Client: The target is the phosphopantetheine-binding protein from Kribbella flavida: MEHLQQTWPDAFEETVRSLLPAYPAQQPLPPDASFRSVGLDSLGIMTLVMRLQQRFAVRFPPAVVAIANFETPAAAWRTVSAALDDNS

The starting nanobody, numbered sequentially along its chain, is: QVQLQESGGGLVQAGGSLRLSCAGSGRISDFEVVAWFRQAPGKEREFVSSIMIEDGQTVYRDSVKGRFTIARDNAANAVYLQMNSLKPEDTAVYYCAAVGKRSGQAYWGQGTQVTVSS

Backbone model:
């Protein structure tokens, strides 16, 4: 059976969903939908950035800390992935 | 009810320094995140810096890294933004914001004006 590929680990999904308590648990996180469209303002997005740093034990370089890099689930995961790769 | 109050804004010459303070009616330990944002005339509000209260980790906007320092002062029950090497492009209303640790609620201060003259 062909499985639809999860694009990010459960740890990432849990962290994002912790900031979206009203988002239905059975609905997939749309990779390209703006966090703003689901009710996360700029403070919420920065809280996400800080939770991701803590959960994945990474530090984002200052050049990376921009709203566009964390605007959607896919963008945020690409940013986390790049930070994890740079630790090697 | 939690209320955030900024202080320390004012007029300063380029190259100068200011220290902004954010204090609330509650304890700083009741927050998960405290952050500074700013809004210049005709521009959208933008992120400046944030601190995770639990572990002290900080995040900075690239254009302020190395010039601004966010820190918690437990004795003063406050979070500070030390702004050094100020430039005219730092001129903005600066807002303190916080997220409650238990409630997850966002709180915003009224803002304090920072003006950097050339």

Consultant: All structures and changes in binding described here are computed predictions, not measurements.

Client: The first trial is S50->R in the binder's CDR2. What is the verdict: tighter, looser or the same?

Consultant: Far looser, by prediction. The binder's S50 only grazes the target's M50, and with arginine there, no reliable binding pose emerges. A long, charged side chain probably finds no room against this target helix.

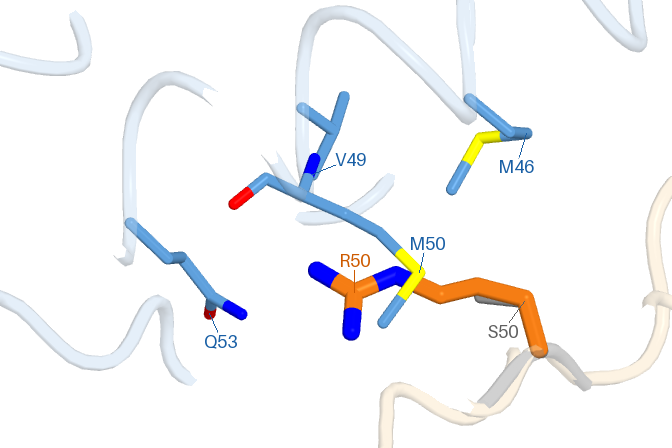
S50->R overlaid on the earlier pose, with the old side chain gray, the new one orange and target residues M46, V49, M50 and Q53 blue. In every panel, a dashed line is a polar contact in that particular model; the text counts only contacts that most of the models share.

Client: Can V99->I, in CDR3, be regarded as beneficial for engaging the target?

Consultant: No, it is predicted to be detrimental. Valine rests against the target's L43. Isoleucine keeps that contact and reaches the target's T47, but the binder's M52 loses its contact with the target's R51. The extra bulk may shift the fit elsewhere, and the starting design remains the current lead.

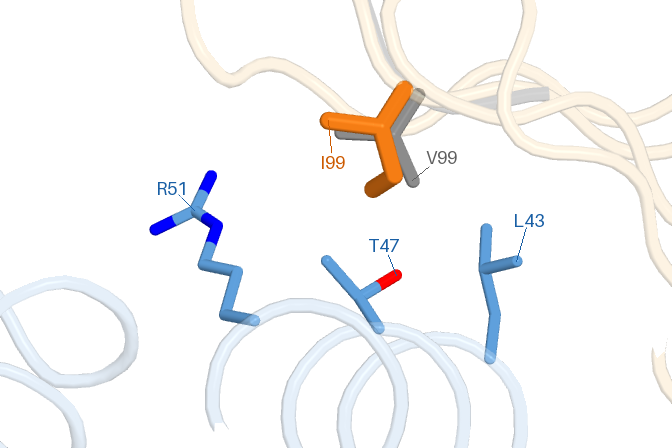
V99->I with target residues L43, T47 and R51.

Client: Would the S50->Y variant bind more weakly than the current lead, or more strongly?

Consultant: Much more weakly, the prediction says. Serine's light touch on the target's M50 gives way to a complex with no dependable arrangement. Since neutral tyrosine fails as charged arginine does, size is the likely problem.

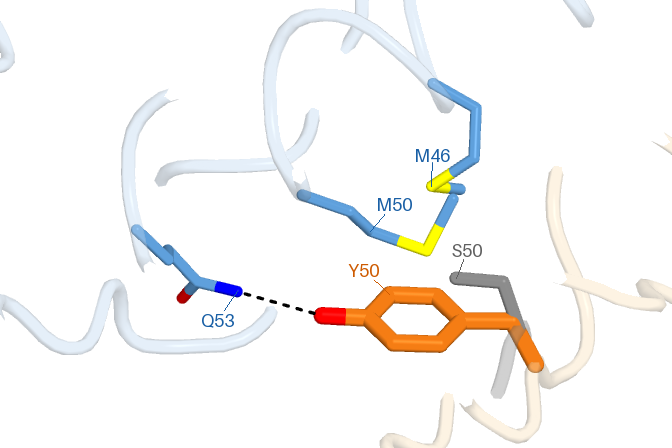
S50->Y with target residues M46, M50 and Q53.

Client: Give a verdict on Q57->F in CDR2: tighter, looser or the same?

Consultant: Predicted binding is far looser. Glutamine lies against the target's R59, whereas the phenylalanine variant cannot be placed with confidence. An aromatic ring can stack on arginine, but this spot may need a flexible side chain able to form hydrogen bonds.

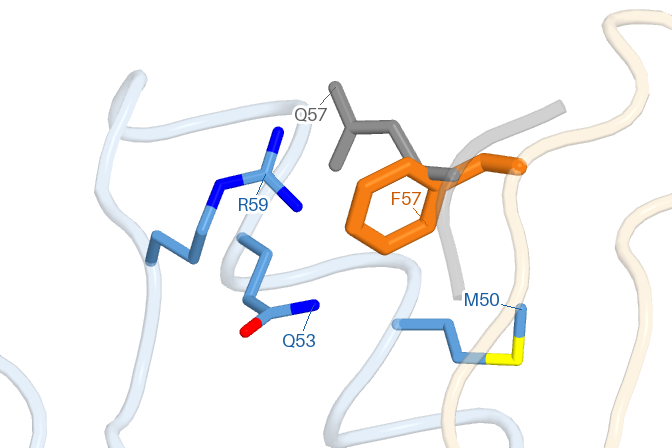
Q57->F with target residues M50, Q53 and R59.

Client: Is the CDR2 mutation E54->Y beneficial for binding?

Consultant: No, it is modelled as highly detrimental. The binder's E54 only brushes the target's Q54, yet tyrosine leaves no convincing pose. So faint a contact does not explain the loss, though the ring may be hard to accommodate.

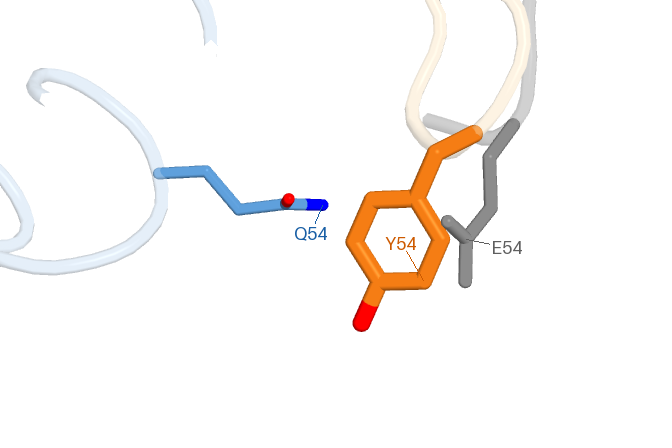
E54->Y overlaid on the earlier pose, with the target's Q54.

Client: Would E32->Q, in CDR1, make binding weaker or stronger?

Consultant: Much weaker is the expectation. The binder's E32 forms a salt bridge with the target's R51, and the glutamine variant has no trustworthy pose. Glutamine keeps nearly the same shape but lacks the negative charge, which suggests that the charge itself matters.

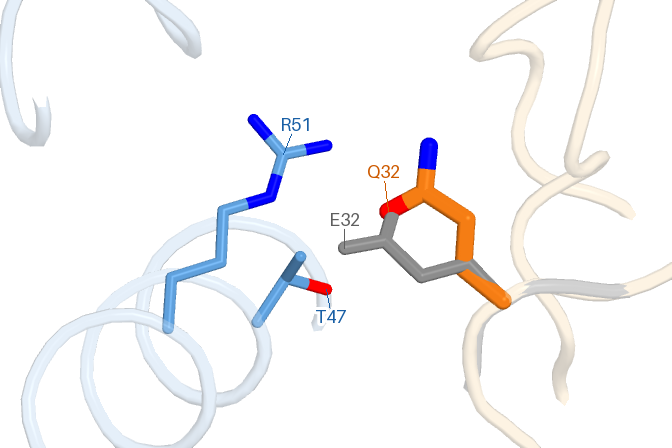
E32->Q overlaid on the earlier pose, with target residues T47 and R51.

Client: What is the verdict on A106->G in CDR3: tighter, looser or the same?

Consultant: Tighter, as computed, so this variant becomes the current lead. Alanine and glycine both just skim the target's L43, so the contacts do not explain the gain. Glycine has no methyl group and allows more backbone shapes, which might help the loop settle.

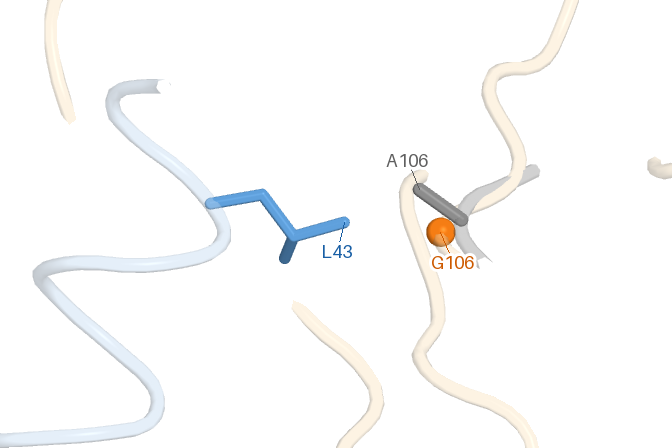
A106->G with the target's L43.

Client: Can M52->L, in CDR2, be counted as beneficial?

Consultant: No, the prediction is unfavorable. Methionine lies across the target's M50 and R51, while leucine keeps M50 but trades R51 for the target's Q54. Both are hydrophobic, so the shorter, branched shape of leucine probably follows this helix less well.

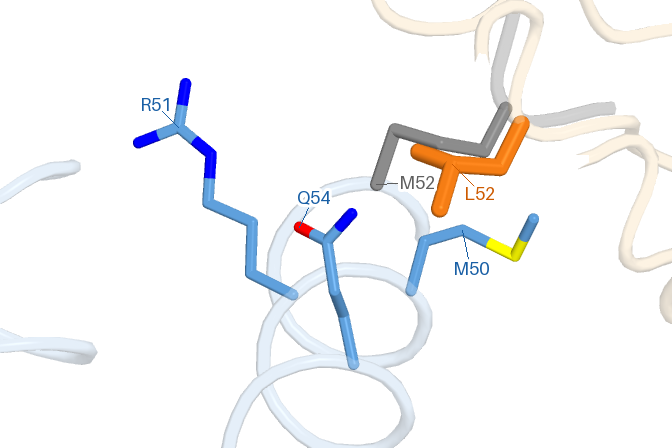
M52->L with target residues M50, R51 and Q54.

Client: Would the A97->L variant, altered in CDR3, bind more weakly or more strongly than the current lead?

Consultant: More weakly, in the model. Alanine sits against the target's L43, whereas leucine meets the target's M46 and the binder adopts a different pose. The larger side chain seems not to fit the original arrangement.

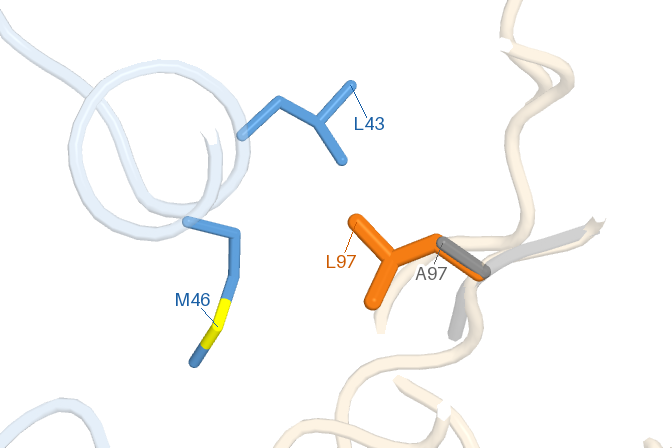
A97->L with target residues L43 and M46, the old binder overlaid on the new pose.

Client: And A97->G: tighter, looser or the same?

Consultant: About the same, by prediction, so alanine stays. Without the methyl group, packing against the target's L43 fades to a graze. Staying small appears to matter more here than making that contact.

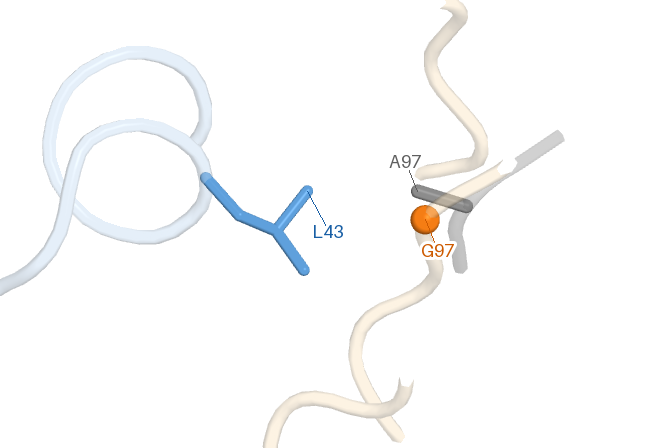
A97->G with the target's L43.

Client: Is E32->Q beneficial when made on the current lead, which carries G106?

Consultant: No, it is again predicted to be severely detrimental. The salt bridge to the target's R51 goes, and no credible pose remains. The same result in both backgrounds strengthens the case for a negative charge here.

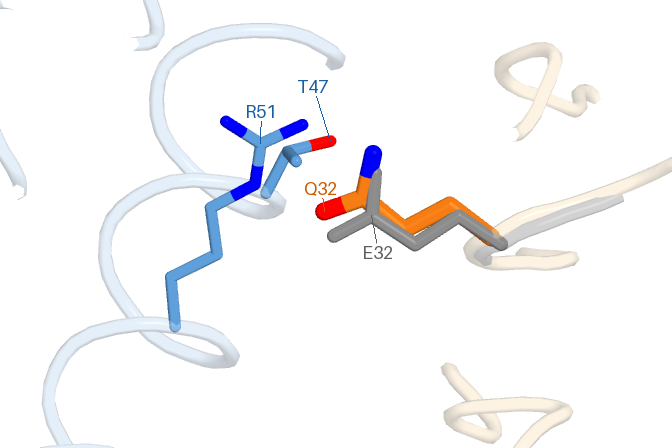
E32->Q overlaid on the earlier pose, beside target residues T47 and R51.

Client: Would M52->F bind more weakly or more strongly?

Consultant: Far more weakly, as modelled. Methionine fits against the target's M50 and R51, but phenylalanine yields no well-defined complex. Taken with leucine, this suggests that the site needs a slender, flexible chain, and that being hydrophobic is not enough.

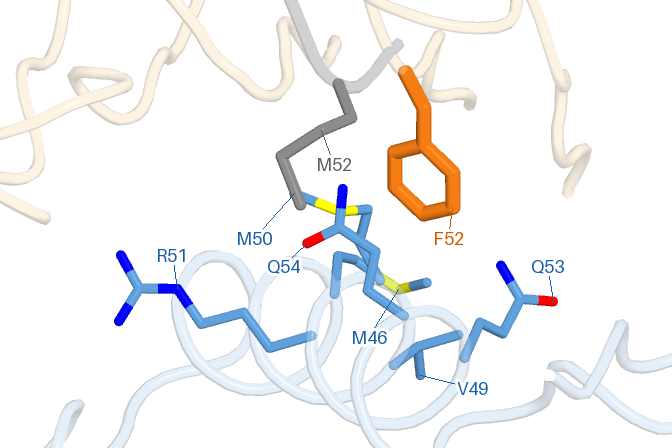
M52->F with target residues M46, V49, M50, R51, Q53 and Q54.

Client: Give a verdict on G106->L: tighter, looser or the same?

Consultant: Far looser is the prediction. Glycine makes only glancing contact with the target's L43, and with leucine the binder has no reliable placement. Glycine fares better than alanine and far better than leucine, so space or backbone freedom is probably limiting.

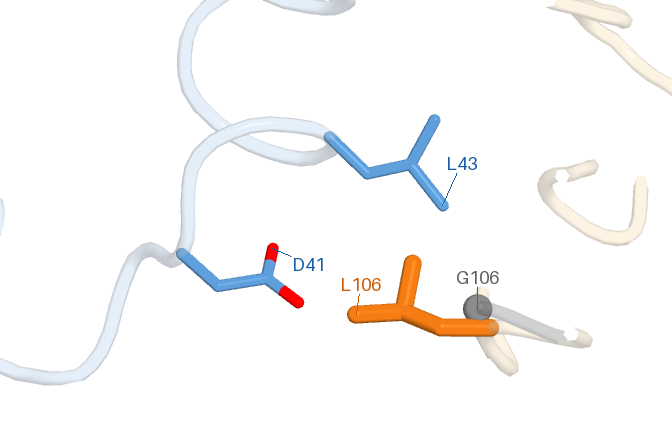
G106->L overlaid on the earlier pose, with target residues D41 and L43.

Client: Can the CDR2 mutation D55->S be regarded as beneficial?

Consultant: No, its computed effect is inconsequential, and aspartate stays. The binder's D55 hydrogen-bonds to the target's Q54, while serine makes no lasting contact. Meanwhile the binder's Q57 gains packing against the target's R59, which may offset the loss.

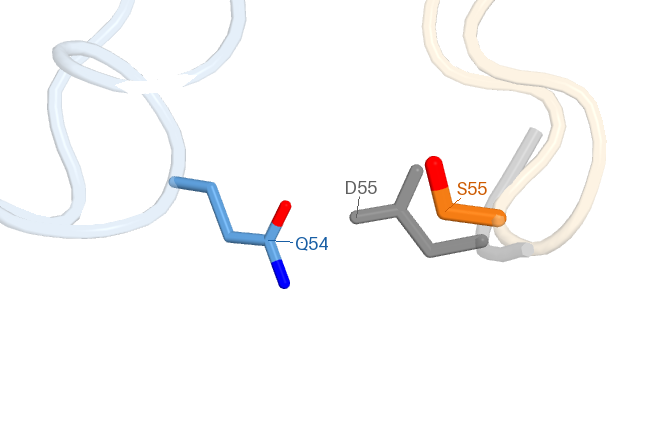
D55->S with the target's Q54.

Client: Would the E54->S variant bind more weakly than the current lead, or more strongly?

Consultant: More strongly, by prediction, and S54 joins G106 in the current lead. Glutamate has no persistent target contact in this background, whereas serine hydrogen-bonds to the target's Q54. Its short side chain seems to put a hydroxyl at a suitable distance from that amide.

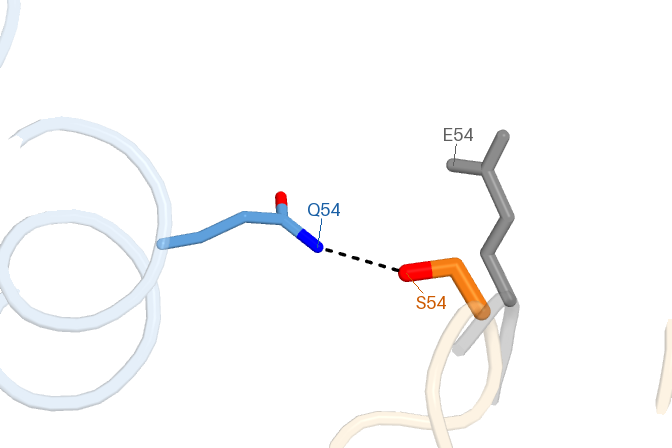
E54->S with the target's Q54.

Client: What is the verdict on S54->V: tighter, looser or the same?

Consultant: Looser, as computed. Valine is also fairly small but has no hydroxyl, and the hydrogen bond to the target's Q54 dwindles to a faint touch. That supports a polar interaction as the source of serine's advantage.

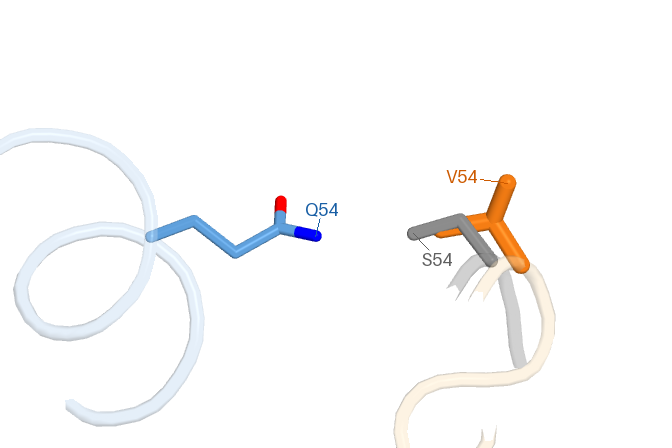
S54->V with the target's Q54.

Client: Is M52->L beneficial with S54 in place?

Consultant: No, it is still predicted to be detrimental. Methionine now spans the target's M50, R51 and Q54, while leucine holds only M50. Both leucine trials lose the contact with R51, so methionine's reach is a plausible reason.

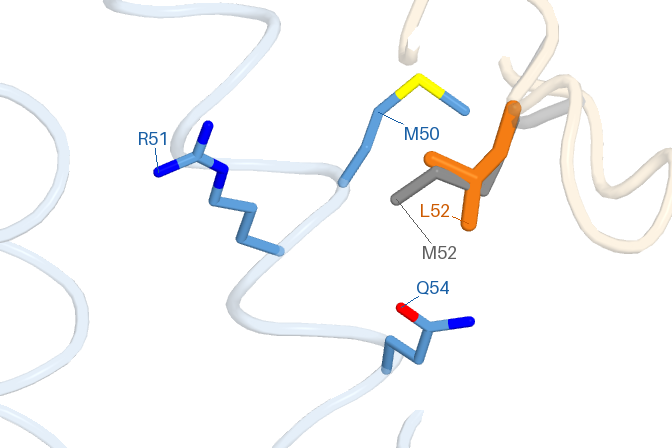
M52->L beside target residues M50, R51 and Q54.

Client: Would D55->N make binding weaker or stronger?

Consultant: Probably neither, as predicted binding is roughly equal, and the current lead stands. Aspartate's hydrogen bond to the target's Q54 becomes a slight touch with asparagine. Hydrogen bonds from the binder's S54 to the target's Q54 and from the binder's Q57 to the target's R59 also disappear. The contacts do not explain why this costs so little, which cautions against crediting any single hydrogen bond, even serine's.

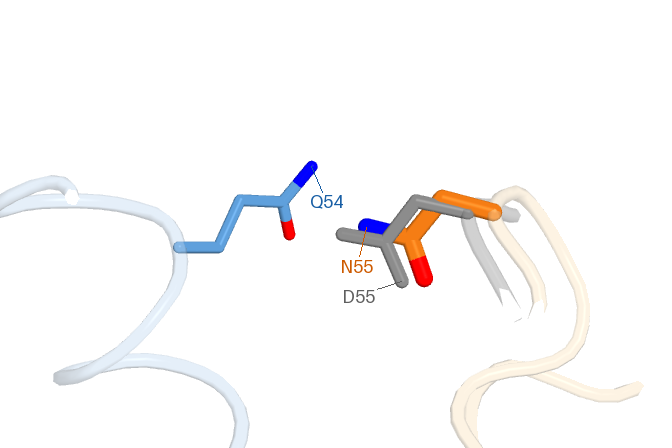
D55->N with the target's Q54.

Client: Which design comes out best overall?

Consultant: The one carrying A106->G and E54->S. It is predicted to bind far better than the starting design, with moderate confidence in the modelled interface. Its sequence is: QVQLQESGGGLVQAGGSLRLSCAGSGRISDFEVVAWFRQAPGKEREFVSSIMISDGQTVYRDSVKGRFTIARDNAANAVYLQMNSLKPEDTAVYYCAAVGKRSGQGYWGQGTQVTVSS

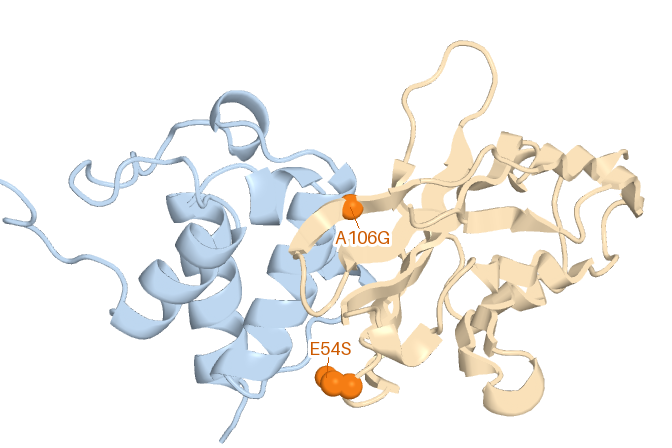
The whole final complex, with the target pale blue, the binder pale orange and the mutations A106->G and E54->S as orange spheres.

Client: What does this target want from a binder?

Consultant: The predictions favor a close hydrophobic fit over its helices, with polar partners alongside. The target's L43 is covered by the binder's F37, A97, V99 and W108. The target's M46, M50 and V65 form a patch met by the binder's V33, F47, S50, M52 and V59, while the binder's D62 and K65 rest against the target's P62. The roles of V33 and the framework residues are inferred from contacts alone, since no trial changes them.

On the binder, the predictions favor a negative charge at 32 for the target's R51, a flexible methionine at 52, a small polar serine at 54 for the target's Q54, and glutamine over phenylalanine at 57 for the target's R59. They also favor small residues where room seems short: serine at 50, alanine or glycine at 97, valine over isoleucine at 99 and glycine at 106. Position 55 is tolerant, accepting aspartate, serine or asparagine.

They argue against neutralizing the binder's E32, replacing its M52 with leucine or phenylalanine, and putting valine or tyrosine at 54 or bulky side chains at 50, 97 or 106.